A phenylalanine on a helix of the target lay at the heart of this binding site, with nonpolar strand residues beside it and arginines and lysines around the rim. The target was the protein component of ribonuclease P, an enzyme that processes precursor tRNA, from the Bacteroidota/Chlorobiota group. The starting design was an acidic minibinder of 94 residues.

Target sequence: MNITPITGFGVFRSVLQNGIRTTVGPVGLTVCIAPGPTDSIRIGVGIGKRFARRATARSRMRRLLRESVRMLLPVYEEVLLKIRVDAIVILWKSNLNRAADIRLQDVFPCVKAAFDVSMQRLSRHADPQNV

Starting binder sequence: QIEYNLSKEQLPVLLELLEDFLDDDDDDEEFFYSEDNDGDVEFFLVGNNDDDDDDDKTVSLFVIANDDSDILFSMEMSFKEARELIERIKEILS

All structures and binding effects described here were computed, and would need to be confirmed by experiment.

In the starting model, binder residues F31, F44, V46 and F62 gathered around that phenylalanine, the target's F12. Farther out, the binder's acidic side chains formed salt bridges with target R21, K49, R62, R66 and K93. Each variant was made from the best design so far, called the baseline, and compared with it.

## Variant 1: D26E, E42N and F62H

Binder D26, in a loop, had no lasting contact with the target. E42, on the second strand, formed salt bridges with target R21 and K93, and F62, on the third strand, rested against target F9, F12, R13 and L16. Together, D26E, E42N and F62H were computed to be unfavorable, and the baseline stayed.

The variant could not be placed reliably on the target. Asparagine removed a charge and histidine made a hydrophobic contact more polar. Either could have mattered, but the effects of the three substitutions could not be separated.

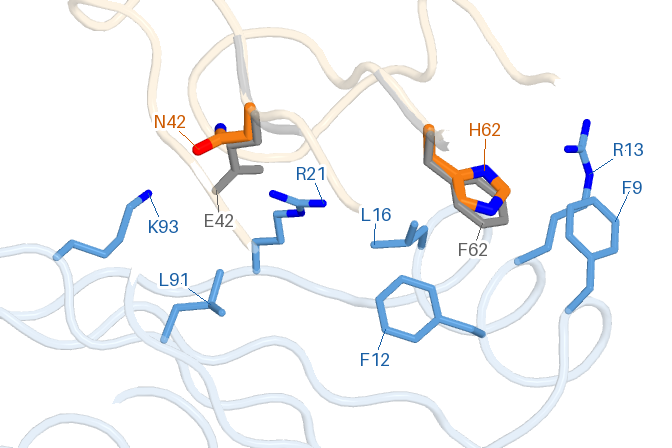
F62H and E42N laid onto the earlier pose near target F12, L16, R21 and K93, with old side chains in gray, new ones in orange and target residues in blue. Dashes in these pictures mark polar contacts in a single prediction; the description keeps to bonds found in a majority of the models.

## Variant 2: D68T

D68T replaced a binder loop aspartate that made no persistent contact with the target. The variant outperformed the baseline in silico, and T68 was carried forward.

Threonine made no persistent contact either, and the neighboring S69 lost its hydrogen bond to target R21. The contacts did not explain the gain.

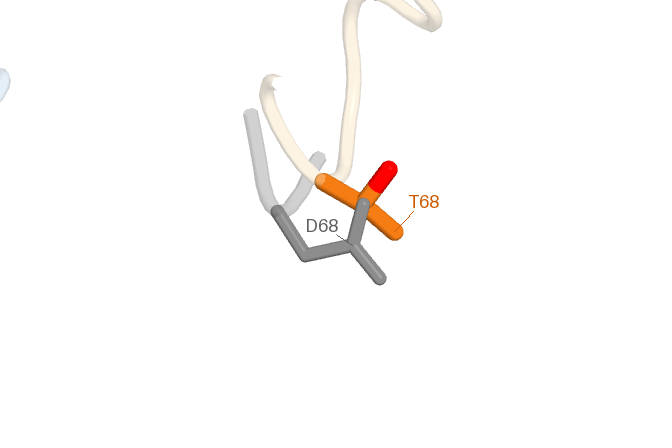
D68T, with no target residue near enough to be drawn.

## Variant 3: F62D

F62D put a short acid in place of the binder ring that lay against target F9, F12, R13 and L16. The substitution was predicted to be harmful and was dropped.

D62 formed a salt bridge with target R13 and a hydrogen bond with Q17, and the pose shifted. Binder D25 and D27 reached target R58, while the bridges from binder D20 to target K49 and from binder E30 to target R66 broke. The new polar contacts apparently could not repay the loss of cover over the target's F9, F12 and L16. Exposed salt bridges compete with water and often contribute less than buried nonpolar surface.

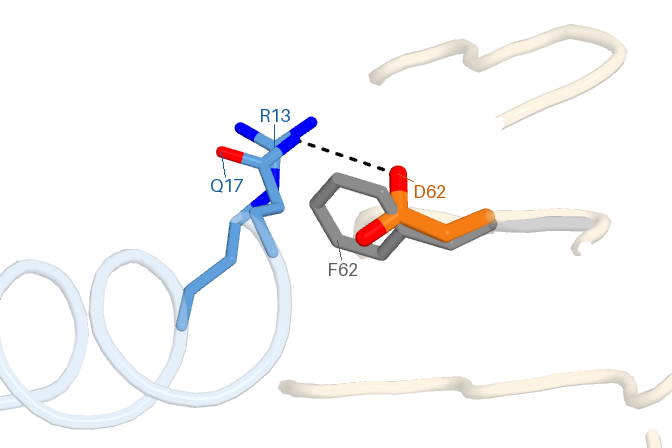
F62D near target R13 and Q17, with the old binder laid onto the new pose.

## Variant 4: F62Q

F62Q exchanged the same ring, with its contacts to target F9, F12, R13 and L16, for a neutral amide. This variant underperformed by a wide margin in silico and was discarded.

No trustworthy pose emerged. Since glutamine carries no charge, the common problem with histidine, aspartate and glutamine here was probably the loss of a large hydrophobic face.

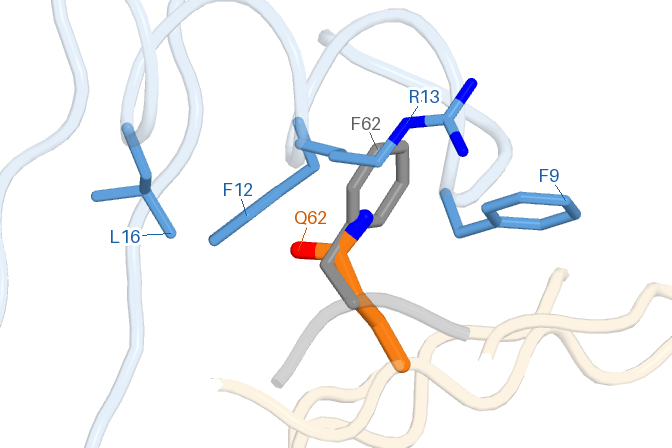
F62Q beside target F9, F12, R13 and L16.

## Variant 5: E29P, D36N and I71T

All three substitutions fell in binder loops. E29 lay against target R62 and formed a salt bridge with it, D36 only grazed target R50, and I71 touched target R13 and Q17. The combination of E29P, D36N and I71T was computed to be unfavorable, leaving the baseline unchanged.

The model gave no dependable placement. The variant had lost two negative charges, gained a backbone constraint from proline and exchanged a hydrophobic side chain for a smaller polar one. Any of these might have contributed.

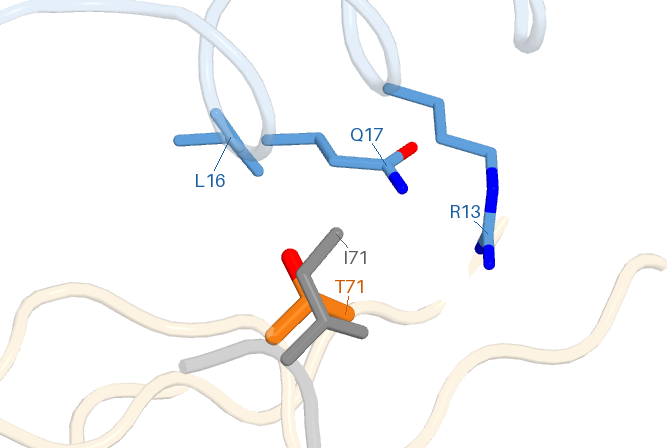
I71T laid onto the earlier pose, near target R13, L16 and Q17.

## Variant 6: S69Q

S69Q lengthened a binder loop residue that only brushed target L16 and R21. It was predicted to be harmless, with no clear benefit, and was not kept.

Q69 settled against target R21, and binder D20 gained contact with target K49. Meanwhile, binder E30 lost touch with target P5, and binder Y33 with target I47. These small changes at the rim may simply have balanced out.

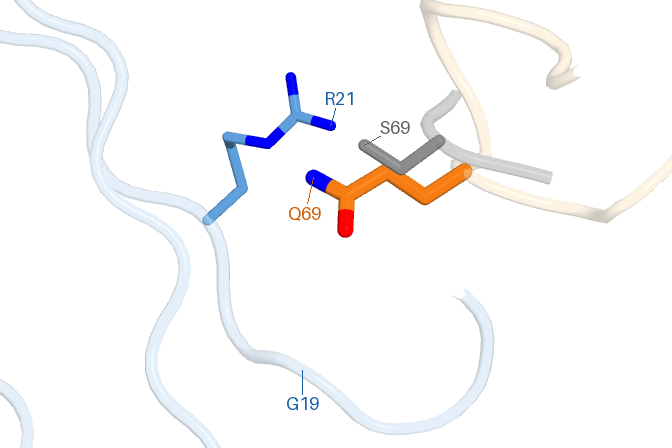
S69Q near target G19 and R21.

## Variant 7: E29G, D38Y and S69V

E29G removed the binder's salt bridge from that position to target R62. D38Y and S69V altered loop residues with only glancing contacts, the former to target R50 and the latter to target L16 and R21. The set was computed to be strongly unfavorable and was set aside.

Again the pose was too uncertain to interpret. Like variant 5, this one lacked the acid at position 29 and another loop acid. That suggested a need for negative charge opposite the basic target, although neither variant isolated the cause.

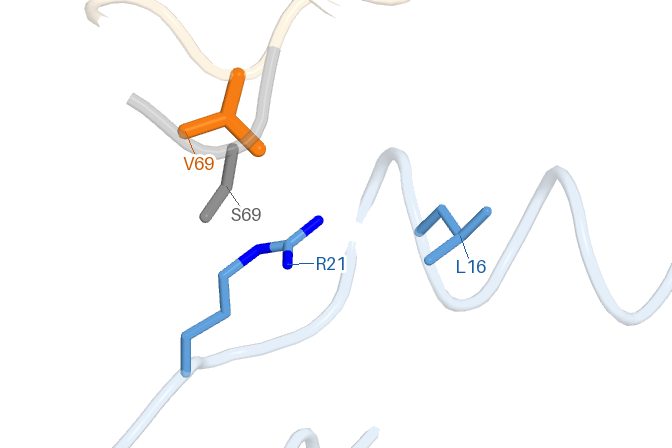
S69V beside target L16 and R21.

## Variant 8: F31L

Binder F31, on the first strand, had broad contact with target F12, G44, V45, G46, V89 and L91. F31L, which put a smaller aliphatic side chain there, was predicted to be helpful and entered the baseline.

L31 retained only the contact with target F12, but a backbone hydrogen bond appeared between binder G47 and target G8. The salt bridges from binder D20 to target K49 and from binder E35 to target K93 were lost, as was the contact of binder I71 with target Q17. Leucine may have let the backbones fit together better while keeping the center nonpolar. Touching more residues had not made phenylalanine the better choice.

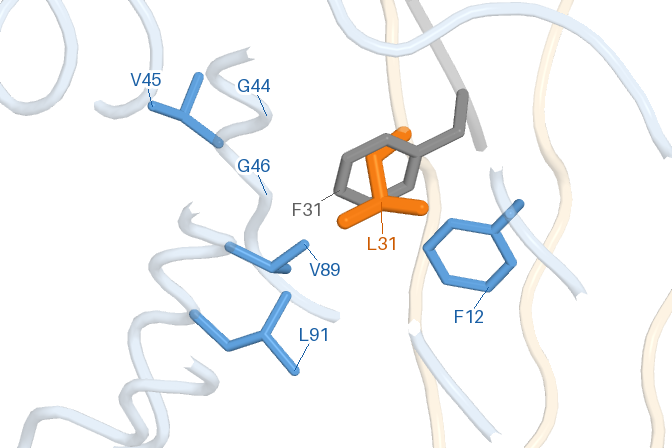
F31L among target F12, G44, V45, G46, V89 and L91.

## Variant 9: F43I, G47A and N49G

On the binder's second strand, F43 had no stable target contact, and G47 made the backbone hydrogen bond to target G8. N49, in the following loop, lightly touched target T7. In silico, F43I, G47A and N49G together performed about as well as the baseline, which was retained.

The contacts were essentially unchanged. A47 kept the hydrogen bond, so this backbone interaction evidently did not require glycine.

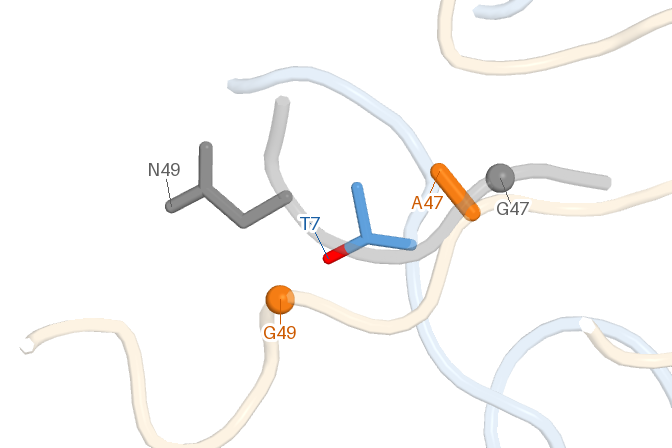
G47A and N49G near target T7.

## Variant 10: D28E

D28E added a methylene group to a binder loop aspartate that just reached target R66. The substitution was computed to be roughly neutral and was not adopted.

The longer E28 did form a salt bridge with target R66. The cost of ordering a flexible, well-hydrated side chain may have offset the attraction.

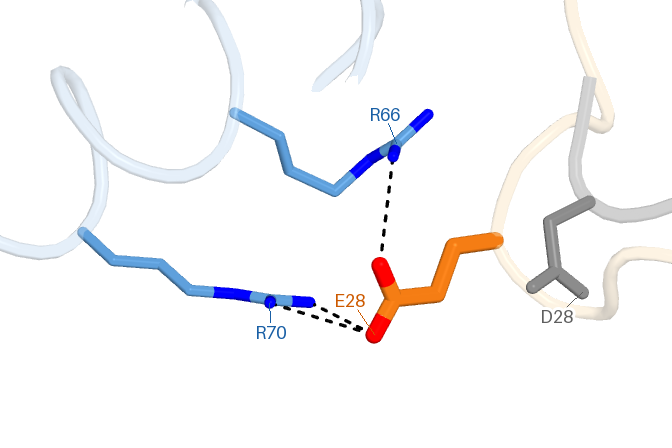
D28E near target R66 and R70.

## Variant 11: E29D

In the baseline of this stage, binder E29 made only marginal contact with target R62 and R66. Shortening it through E29D was computed to be favorable, and the variant became the baseline.

D29 lay against target R62 and formed salt bridges with both R62 and R66. Binder D24 also gained a bridge to target R62. The shorter side chain probably held its charge in a better position between the arginines, which lie about one helical turn apart.

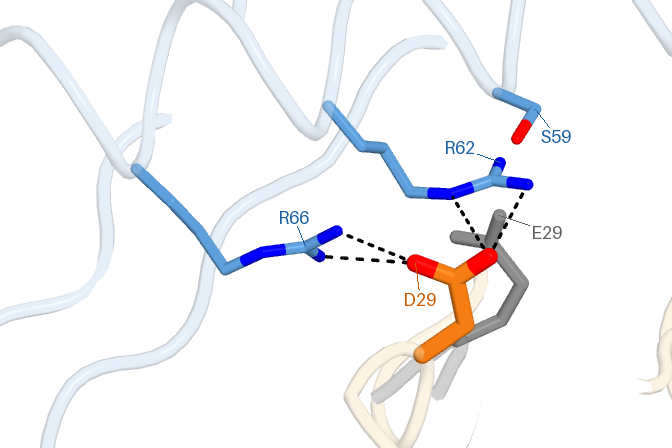
E29D near target S59, R62 and R66.

## Variant 12: E30Q, E42R and F44V

Binder E30 touched target T7, E42 paired with target R21 and K93, and F44, on the second strand, covered target F12 and L91. The variant carrying E30Q, E42R and F44V underperformed badly in silico and was not pursued.

Q30 touched target P5 and T7, but R42 brought a positive charge close to target R21, and V44 no longer reached target L91. Binder F62 also lost target L16, and binder E35 its bridge to target R50, despite some new packing elsewhere. Charge repulsion and a thinner hydrophobic center were both plausible causes.

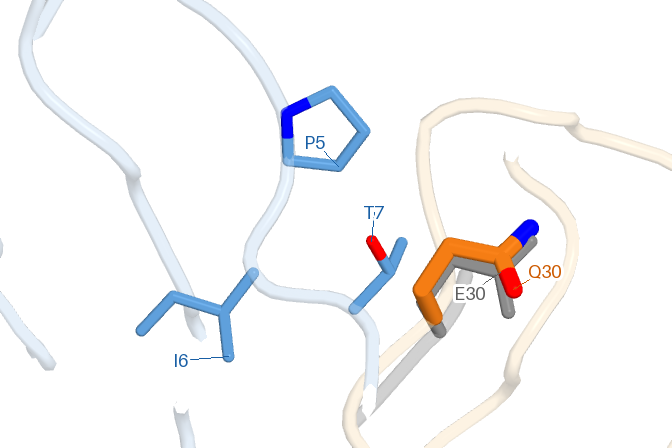
E30Q beside target P5, I6 and T7.

## Variant 13: D20S

D20S removed the charge from a residue on the binder's first helix, which by now formed a salt bridge with target R58. It was predicted to be very harmful, so the baseline stood.

S20 scarcely reached target R58, and no other contact changes were noted. Because this was a single substitution, it gave good grounds to infer that an acid here helped anchor the helix.

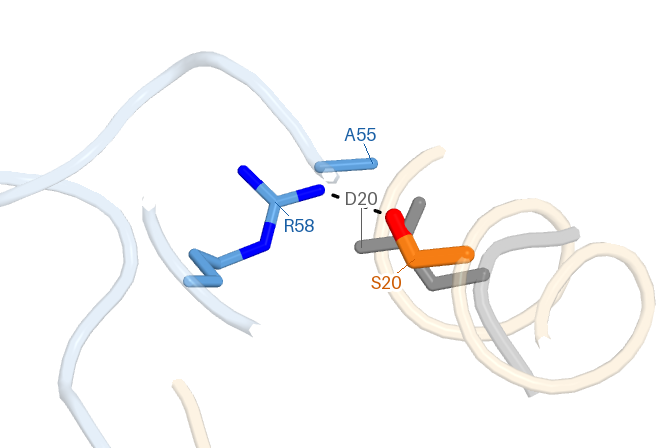
D20S near target A55 and R58.

## Variant 14: D20E and D28E

D20E and D28E lengthened two binder acids. D20 had been paired with target R58, while D28 lay against target R66 and made a backbone hydrogen bond to it. The pair outperformed the baseline in silico, and both were carried forward.

E20 bridged target R58 and R62, and E28 bridged target R66 and R70. Binder S34 gained a hydrogen bond to the backbone of target K49, and binder E30 and N49 gained contact with target P5 and T7, respectively. Greater reach seemed to let each acid serve neighboring arginines. D28E alone had been neutral, but on an earlier baseline, so the gain could not be assigned to D20E.

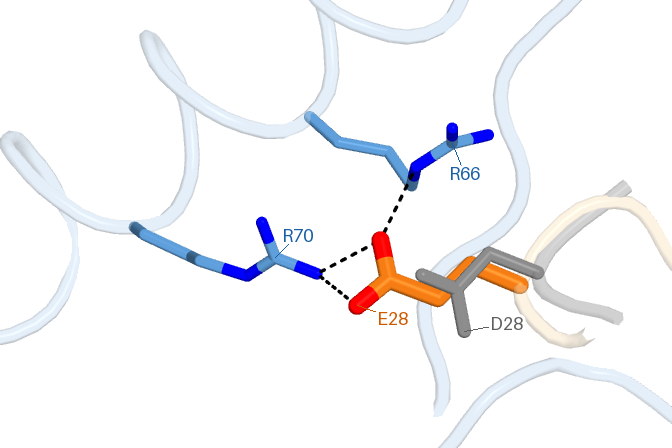
D28E beside target R66 and R70.

## Variant 15: E30S, V41I and N66A

Binder E30 rested on target P5 and T7, whereas V41 on the second strand and N66 in a loop had no regular contact with the target. Taken together, E30S, V41I and N66A were predicted to be helpful, and all three joined the baseline.

S30 formed a hydrogen bond to the backbone of target I6, while I41 and A66 still made no regular contact. A small hydroxyl may have suited that stretch of backbone, but effects of the other two substitutions within the binder could not be excluded.

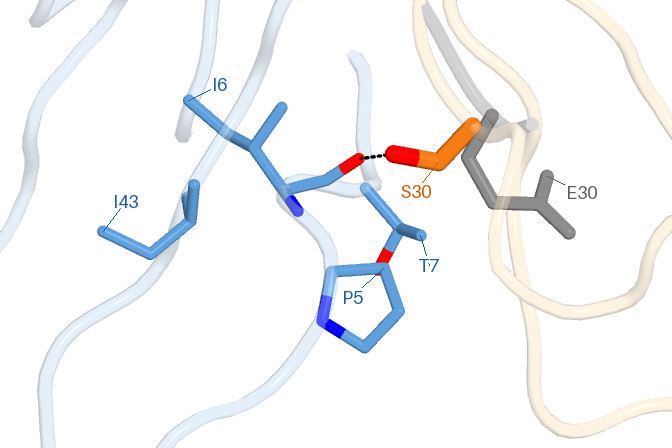
E30S among target P5, I6, T7 and I43.

## Variant 16: S74P

S74P placed proline on the binder's fourth strand, where serine touched target F9. The result was computed to be essentially unchanged, and serine stayed.

P74 also touched target F9. Proline often disrupts strands, but this contact apparently needed neither the serine hydroxyl nor a backbone NH.

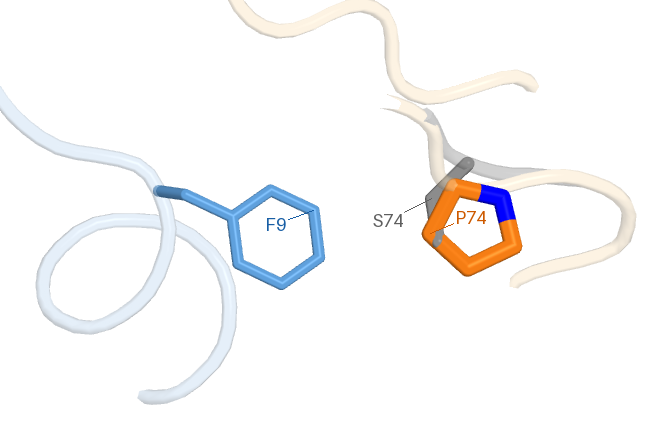
S74P beside target F9.

## Variant 17: Y33Q

Binder Y33, on the first strand, lay across target G46, I47, G48 and L91. Y33Q was predicted to be harmless but no improvement, so tyrosine remained.

Q33 kept contact with target L91 and formed a hydrogen bond to the backbone of target G48. Binder L31 gained target V89, while binder E76 lost target F9. The hydrogen bond may have compensated for the missing ring. Glutamine was thus tolerated beside accessible backbone here, unlike at binder position 62.

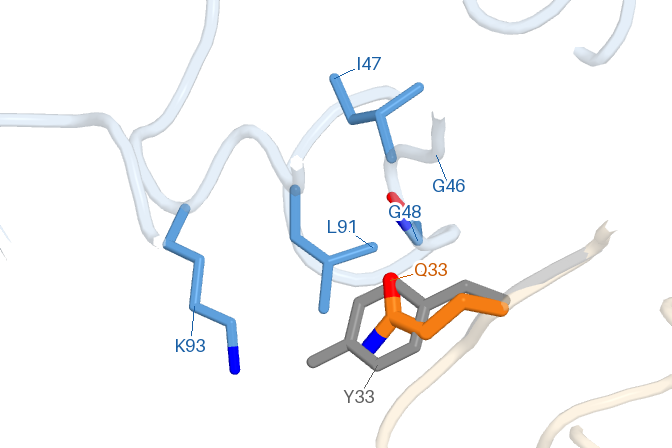
Y33Q near target G46, I47, G48, L91 and K93.

## Variant 18: E20D and D26I

E20D shortened the binder acid that bridged target R58 and R62. D26I replaced a loop acid that had come to pair with target R66. The combination underperformed in silico and was not kept.

D20 held only target R58, and I26 made no sustained contact. Binder E28 lost its bridge to target R70 and binder E76 its contact with target F9, although binder L31 gained target V89. A sparser network of salt bridges was the likely explanation, with each substitution's share unknown.

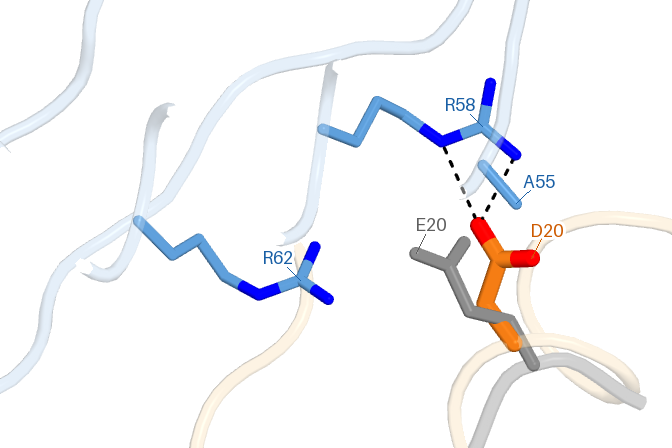
E20D near target A55, R58 and R62.

## The final design

The best design overall was variant 15, which carried D20E, D28E, E29D, E30S, F31L, V41I, N66A and D68T. It far outperformed the starting design in silico, and its interface was predicted with confidence.

Final binder sequence: QIEYNLSKEQLPVLLELLEEFLDDDDDEDSLFYSEDNDGDIEFFLVGNNDDDDDDDKTVSLFVIAADTSDILFSMEMSFKEARELIERIKEILS

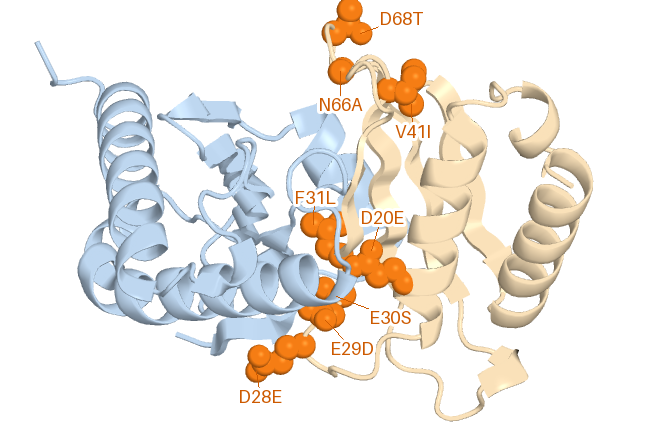
The final complex, with the target in pale blue, the binder in pale orange and the side chains that differ from the start as orange spheres.

## What the predictions favored

At the center, the predictions favored hydrophobic cover for target F9, F12, L16 and L91, supplied mainly by binder L31, F44, V46 and F62. Position 62 did best with its phenylalanine, whereas position 31 preferred leucine to a ring.

Along the target's R58, R62, R66 and R70, they favored acids of suitable length. The best arrangement had glutamate at binder positions 20 and 28 and aspartate at 29, supported by D24 and D26. Binder E16 paired with target K49 and R58, and binder E42 with target K93. Binder S30, S34 and G47 added hydrogen bonds to the target's backbone, while positions 33, 69 and 74 tolerated the quite different side chains tested there singly.

The clearest things to avoid were a polar residue at binder position 62 and loss of the acid at 20. Combined substitutions also cautioned, less directly, against stripping acids from positions 26 and 29, placing a positive charge at 42 or shrinking the side chain at 44.